Scientist: The target is UPF0213 protein YsiG from Lactococcus lactis subsp. lactis.

Target sequence: MNQYFTYILQCSDKTLYCGYTTDLEKRLATHNSGKGAKYTKTRLPVKLLASVDFDNKNDAMSCEWWFKHKLVRKQKLSLIKNDLIKEKFIEYLELKQKKNIHLK

Starting nanobody, numbered sequentially: ELQLVESGGGLVQAGGSLTVSCAASGFTISLYSVGWSRQAPGKERELVAMIFTDGDTLYADTVEGRFTISRDNAKNTLYLQMNSLKPEDTAMYYCVAREYTRGVSRSDITDYWGQGTQVTVSG

The predicted pose of the binder on its target:
């Protein structure tokens, strides 16, 4: 089964990093080994705060983009705390992007 | 058991205001993302507003600034205040409660719908 993740890390300086991966455990280990991203390698250790899974790459990458560019820090922290990242991203797609949502 | 009943629709002149309501029974409205969709004749149903469990709201661009979604948890009721109404707002308005399954695709979203209430805006 293919799973695609948007994930959020807290860095050692308390800043947030948002990324995309197909393997959360591997990606977290890569970040903490200093081989992850330019941003995180100077802010170790990092810890996983939240992740959102999707069944396709495009949604996970779009969610990463939306989280990084459509939210301010206060909103980001609130979404993490309330576990509403996936829900609000899905509704952003439907309400703001007019994208089809398959409904049961 | 789960039931959503809309009311408050009617005929209103362009530029006017109207509030529609959705009474929920069989579940607690504050535990779900709930919203309003509308369907004009010959058109697909479209979501226009959502209120999330944390009380935050999101609107379609076509209604933002004119429509306000709110809920009264004590009455287990969802509202849509519609201001500055236009003839293109004419539609059947449906209440929806949305259930998101974690760890699955968007196709696993389950919606519970009301029967709808008609809003007609005359020019």
């Amino acid at each position: 089964m293919n799973q695609y993740f948007t994930y959020i890390l807290q860095c050692s300086d308390k800043t947030l990093y948002c990324g995309y991966t197909t393997d959360l455990e591997k990606r977290l280990a890569t970040h903490n080994s200093g081989k992850g991203a330019k941003y995180t390698k100077t802010r170790l250790p990092v810890k996983l705060l939240a992740s959102v899974d999707f069944d396709n790459k495009n949604d996970a990458m779009s969610c990463e983009w939306w989280f990084k560019h459509k939210l301010v820090r206060k909103q980001k922290l609130s979404l993490i705390k309330n576990d509403l990242i996936k829900e609000k991203f899905i509704e952003y797609l439907e309400l703001k992007q007019k994208k089809n949502i398959h409904l049961k | 058991e789960l039931q959503l009943v809309e009311s408050g629709g009617g005929l209103v002149q362009a530029g006017g205001s109207l509030t529609v309501s959705c009474a929920a029974s069989g579940f607690t409205i504050s535990l779900y993302s709930v919203g309003w969709s509308r369907q004009a004749p010959g058109k697909e149903r479209e979501l226009v507003a959502m209120i999330f469990t944390d009380g935050d709201t999101l609107y379609a661009d076509t209604v933002e600034g004119r429509f306000t979604i709110s809920r009264d948890n004590a009455k287990n009721t969802l509202y849509l205040q519609m201001n500055s109404l236009k003839p293109e707002d004419t539609a059947m308005y449906y209440c929806v409660a949305r259930e998101y399954t974690r760890g699955v695709s968007r196709s696993d979203i389950t919606d519970y719908w009301g029967q709808g209430t008609q809003v007609t805006v005359s020019g």

Colleague: All structures and binding outcomes here are computed predictions, with no experiment behind them.

Scientist: I'm worried that the first mutation, R98K, might wreck binding. Should I be?

Colleague: No, predicted binding is about the same. Arg98 in CDR3 forms salt bridges with target Glu91 and Glu94. Lysine keeps the charge, but the binder adopts a different pose, where Lys98 only grazes target Glu25. These contacts don't explain the tie, and the starting design stays.

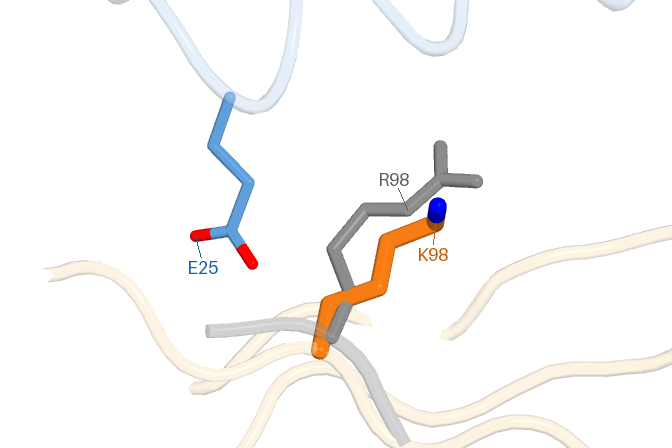
R98K near target Glu25, with the old binder overlaid on the new pose, the old side chain gray, the new one orange and target residues blue. In every panel, a dashed line is a polar contact in that particular model; the text follows the consensus of the predictions, so the two can differ.

Scientist: How would you rate T53H+R106W+D108Q?

Colleague: Harmful, the prediction says, so it is dropped. CDR3 loses two salt bridges, from Arg106 to target Asp59 and from Asp108 to target Lys104. The binder sits differently, with Trp106 against target Leu24, Glu25, Leu28 and Leu48, while its His53 and Gln108 contribute little contact. The large indole may prefer that leucine patch, but no mutation is isolated.

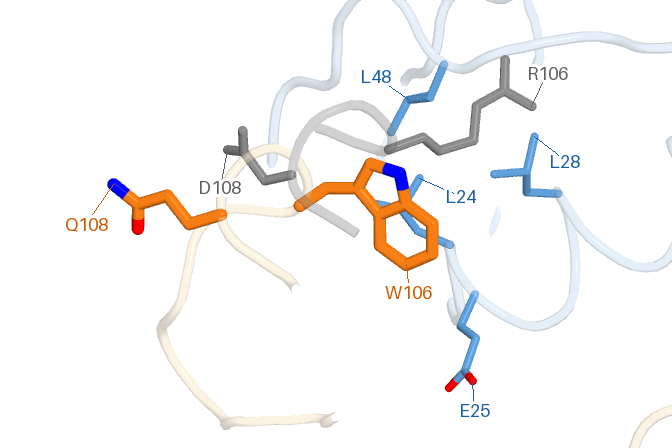
R106W and D108Q with target Leu24, Glu25, Leu28 and Leu48, the old binder overlaid on the new pose.

Scientist: Should I expect F52E+R98N+D108Q to boost binding?

Colleague: No, expect a steep decline, with no reliable pose. The Phe52 ring in CDR2 lies against target Lys88 and Glu91. Putting an acid there while removing the binder's Arg98 plausibly turns attraction to Glu91 into repulsion. Binder Asp108 also gives up its charge.

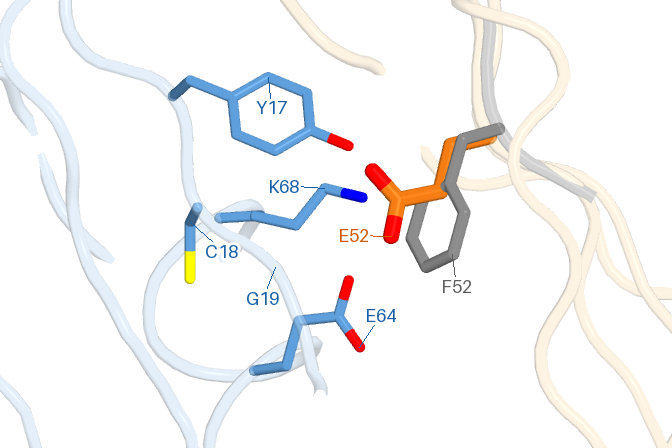
F52E with target Tyr17, Cys18, Gly19, Glu64 and Lys68, the old binder overlaid on the new pose.

Scientist: What happens to affinity with V34M+Y100L+T110P?

Colleague: Predicted affinity falls sharply, and the binder's placement becomes uncertain. Of these binder residues, only Tyr100 makes substantial contact, resting on target Glu87, Ile90 and Glu91 and hydrogen-bonding to Glu91. Leucine lacks both ring and hydroxyl, though proline could also distort CDR3.

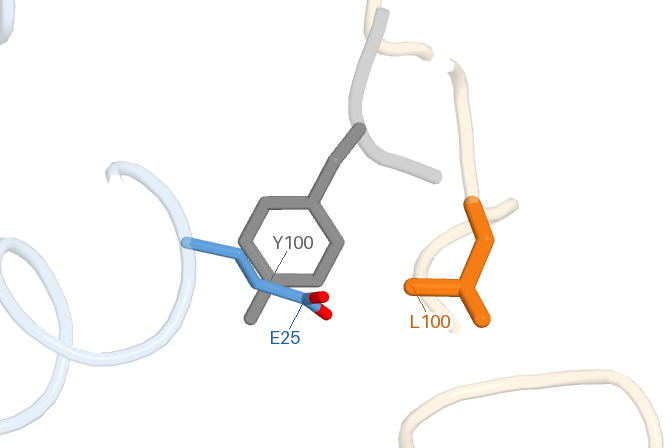
Y100L with target Glu25, the old binder overlaid on the new pose.

Scientist: Would the M50Y variant lose its grip on the target?

Colleague: Yes, its modelled grip loosens greatly, leaving no convincing pose. Met50 in CDR2 fits against Glu91 and Leu95 on a target helix. This mutation comes alone, suggesting that the space suits a slim, flexible chain better than a broad, rigid ring.

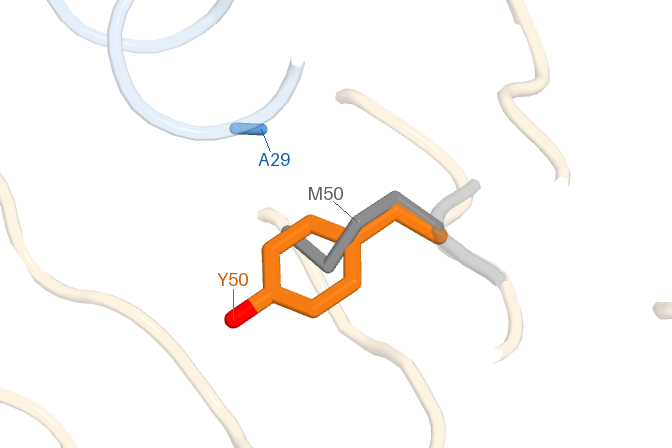
M50Y with target Ala29, the old binder overlaid on the new pose.

Scientist: Suppose T101R+V104S+D111S were present. Would this be a poorer binder?

Colleague: No, a better one by prediction, and it becomes the best design so far. In CDR3, Val104 has a backbone hydrogen bond to target Lys86, whereas Ser104 has them to target Gln3 and Asp53. Binder residue 101 still just brushes Lys86, and Ser111 touches target Leu103 more lightly than Asp111 does. The loop may sit more comfortably, but the credit can't be divided.

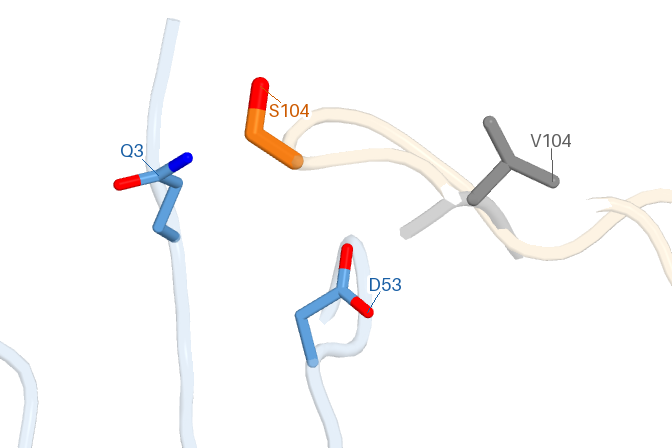
V104S with target Gln3 and Asp53, the old binder overlaid on the new pose.

Scientist: Should I worry about adding Y100L+D108G+T110P to that design?

Colleague: Yes, binding is predicted to worsen greatly, without a dependable pose. The binder again loses the tyrosine that meets target Glu91, and glycine removes the side chain lying against target Lys104. Y100L and T110P appear together in both rounds, so their effects remain entangled.

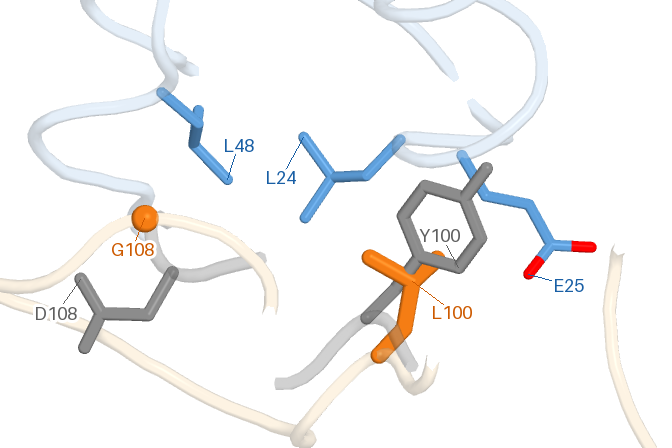
Y100L and D108G with target Leu24, Glu25 and Leu48, the old binder overlaid on the new pose.

Scientist: Rate L31D+I109V+T110I for me.

Colleague: Slightly beneficial in the prediction, so all three carry forward. The binder's shorter Val109 keeps contact with target Ile90 but lacks Ile109's packing against target Leu103 and backbone hydrogen bond with target Lys104. Neither Asp31 in CDR1 nor Ile110 in CDR3 makes lasting contact, so the small gain has no clear explanation.

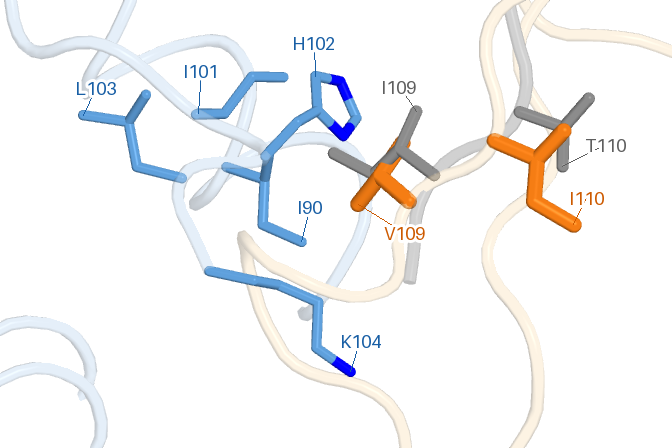
I109V and T110I with target Ile90 and Ile101 through Lys104.

Scientist: Should I expect a boost from L58I+R101Y+G103S?

Colleague: No, expect a decline. Ile58 in CDR2 keeps leucine's contacts and adds target Lys96, while binder Tyr101 remains peripheral. Ser103 loses glycine's backbone hydrogen bond to target Asp53, and binder Asp108 loses its salt bridge, although the binder's Ser104 gains contacts. Glycine may allow a loop shape that serine resists, but this round doesn't isolate that.

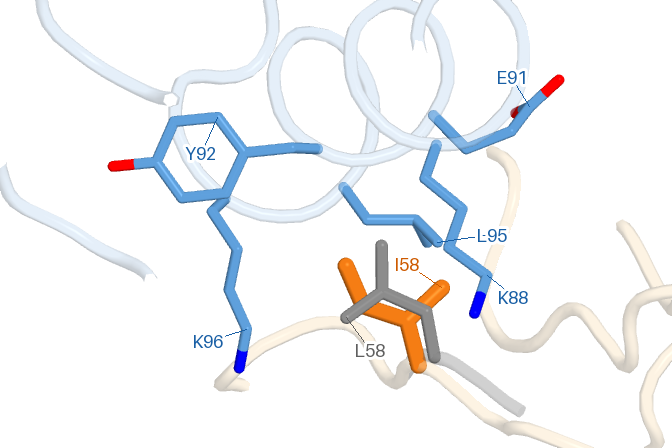
L58I with target Lys88, Glu91, Tyr92, Leu95 and Lys96.

Scientist: What does Y59S+Y100K+V109S do to affinity?

Colleague: Computed affinity drops a long way. The pose shifts, with binder Lys100 pairing with target Asp83 and abandoning tyrosine's contacts with target Ile90 and Glu91. Binder Ser109 also leaves Ile90, so two hydrophobic contacts there are traded for polar side chains, a plausible cost. Binder Ser59 retains the hydrogen bond to target Lys96, which uses the backbone.

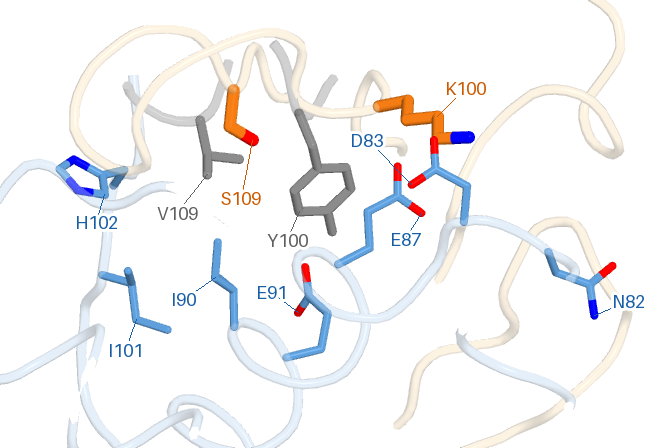
Y100K and V109S with target residues including Asp83, Glu87, Ile90 and Glu91.

Scientist: If M50R+S107R+V109T were made, would it lose grip?

Colleague: Yes, its predicted grip is far looser, and no trustworthy pose emerges. Binder Arg50 puts a charge where methionine meets target Leu95, and Thr109 puts a hydroxyl where valine meets target Ile90. Either could spoil nonpolar packing. Arg107 also adds bulk where the binder's serine only skims target Asp55 and His102.

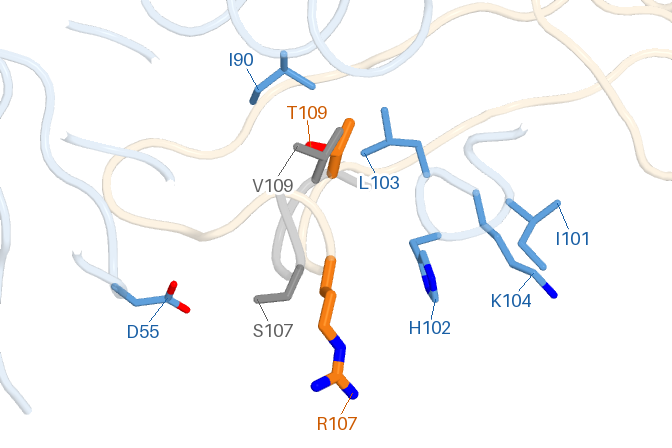
V109T and S107R with target Asp55, Ile90 and Ile101 through Lys104.

Scientist: Suppose it carried R101T+S104V+V109I. Would it bind more poorly?

Colleague: No, it is predicted to be about as good, so the best design so far stays. All three restore starting residues. Binder Thr101 and Val104 make backbone hydrogen bonds to target Lys86, and Ile109 covers target Ile90 as valine does. That cautions against crediting the earlier gains to these three positions.

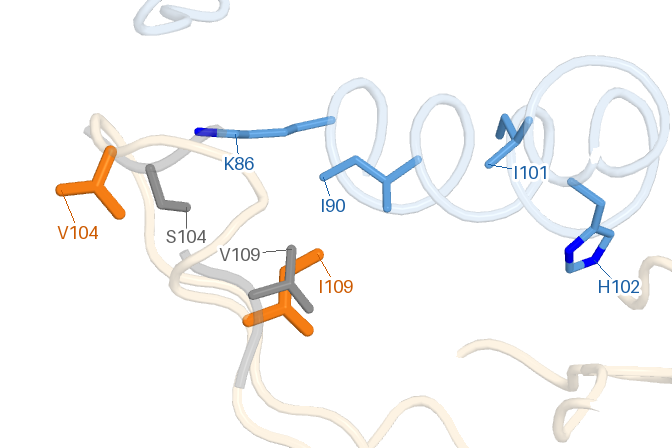
V109I and S104V with target Lys86, Ile90, Ile101 and His102.

Scientist: I'm worried D54W+D56E+S105K might wreck binding. Should I be?

Colleague: Yes, predicted binding is much worse, with the pose unresolved. Asp54 and Asp56 in CDR2 both form salt bridges with target Lys88. Tryptophan removes one charge and glutamate extends the other, which could undo that clamp. Binder Lys105 may also crowd the spot where serine meets target Phe54.

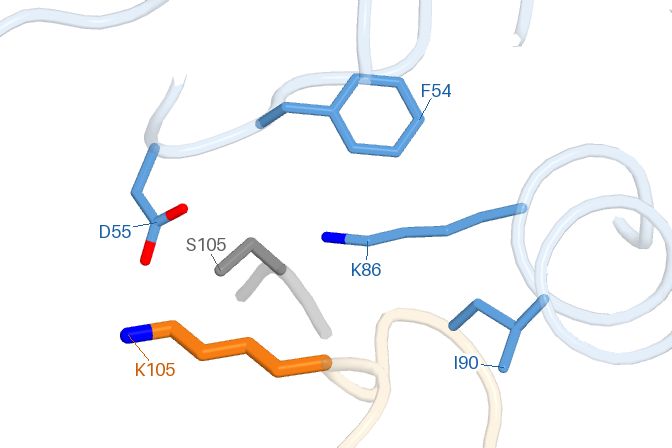
S105K with target Phe54, Asp55, Lys86 and Ile90.

Scientist: How does T53Q+D54S+L58T rate?

Colleague: Very harmful in the prediction, again without a credible pose. Binder Thr53 has little contact to lose, but Ser54 cannot form a salt bridge with target Lys88. Binder Thr58 also offers less nonpolar surface than leucine to target Tyr92 and Leu95. Both losses may contribute.

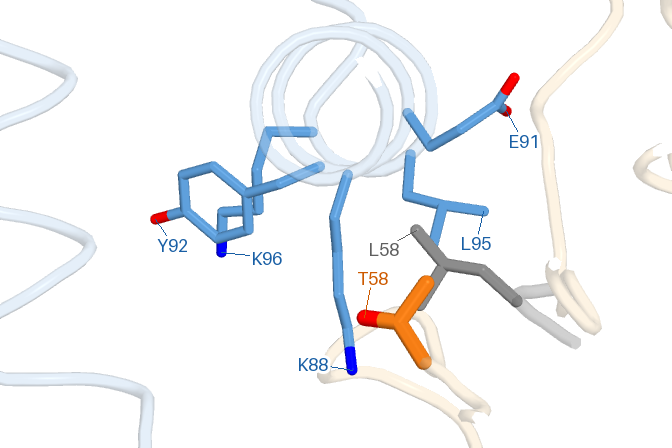
L58T with target Lys88, Glu91, Tyr92, Leu95 and Lys96.

Scientist: Should I expect D54E alone to boost binding?

Colleague: No, expect a decline. Binder Glu54 keeps the salt bridge with target Lys88 and the contact with Leu84, and even reaches target Asn82. The contacts don't explain the loss. Perhaps the extra methylene fits awkwardly, so length matters as well as charge.

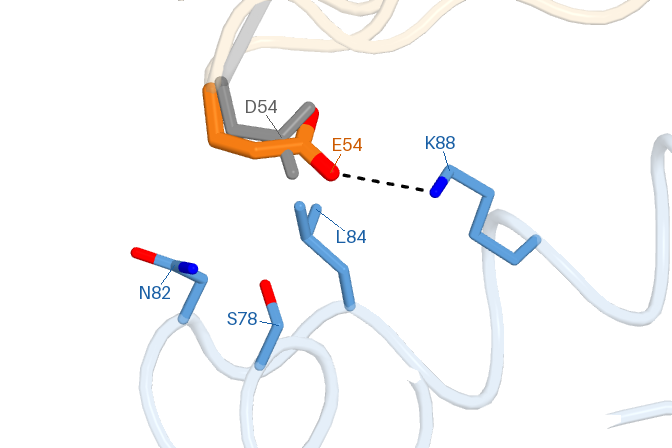
D54E with target Ser78, Asn82, Leu84 and Lys88.

Scientist: What happens to affinity when S105H is introduced?

Colleague: Modelled affinity falls. Binder Ser105 rests against target Phe54, while histidine lies against Asp55 instead. Some contacts appear elsewhere, but the binder loses packing from Asp56 to target Lys88 and from Tyr100 to target Ile90, plus its Asp108 salt bridge. The larger side chain seems to unsettle the wider interface.

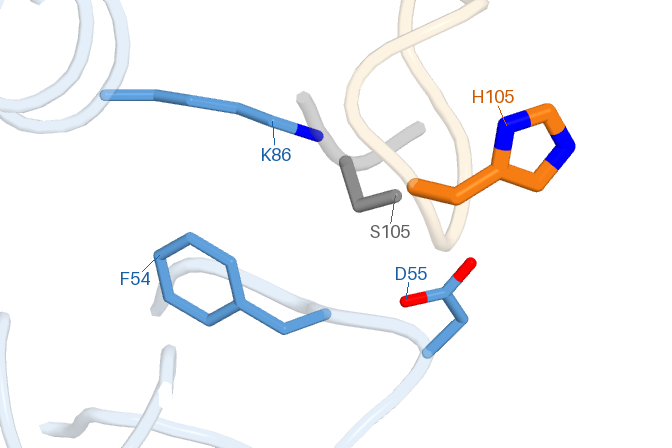
S105H with target Phe54, Asp55 and Lys86.

Scientist: Would the R106I variant lose grip?

Colleague: No, its grip is predicted to tighten, and the mutation is kept. In the best design so far, Arg106 has no stable contact, despite its salt bridge in the starting design. Ile106 nestles among target Phe54, Asp59, Phe89, Ile90, Leu93 and Ile101, with a backbone hydrogen bond to Asp59. This largely hydrophobic pocket probably suits a compact nonpolar chain, whereas the earlier tryptophan may be too large. Binder Arg102 also gains a salt bridge with target Asp53, while Asp108 loses its own.

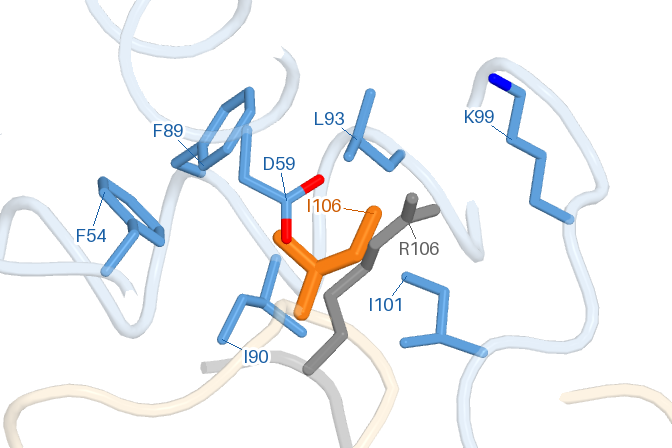
R106I with target Phe54, Asp59, Phe89, Ile90, Leu93, Lys99 and Ile101.

Scientist: Which design is best overall?

Colleague: The one carrying L31D+T101R+V104S+R106I+I109V+T110I+D111S. It is predicted to bind far better than the start, with a confidently modelled interface.

Its sequence is: ELQLVESGGGLVQAGGSLTVSCAASGFTISDYSVGWSRQAPGKERELVAMIFTDGDTLYADTVEGRFTISRDNAKNTLYLQMNSLKPEDTAMYYCVAREYRRGSSISDVISYWGQGTQVTVSG

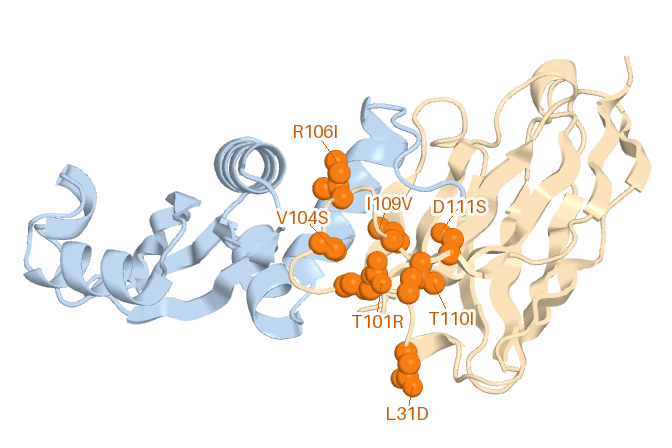
The final complex, with the target pale blue, the binder pale orange and side chains that differ from the start as orange spheres.

Scientist: So what does this target want from a binder?

Colleague: The predictions favor nonpolar packing bordered by matched charges. On the binder, that means isoleucine at 106 for the hydrophobic pocket, valine or isoleucine at 109 against target Ile90, and Met50, Phe52, Leu58 and Tyr100 around target Glu91. Short acids at binder positions 54 and 56 hold target Lys88. Binder Arg98 pairs with target Glu91 and Glu94, though lysine ties in another pose, and framework Asp61 and Glu64 pair with target Lys96.

They also favor keeping binder Gly103 and Ser105 small, while 101 and 104 tolerate some variation. The clearest things to avoid are tyrosine at 50, a longer acid at 54 and histidine at 105. Removing the binder's aromatic rings at 52 and 100, or making 58 or 109 polar, also looks unfavorable, though that evidence comes only from combined mutations.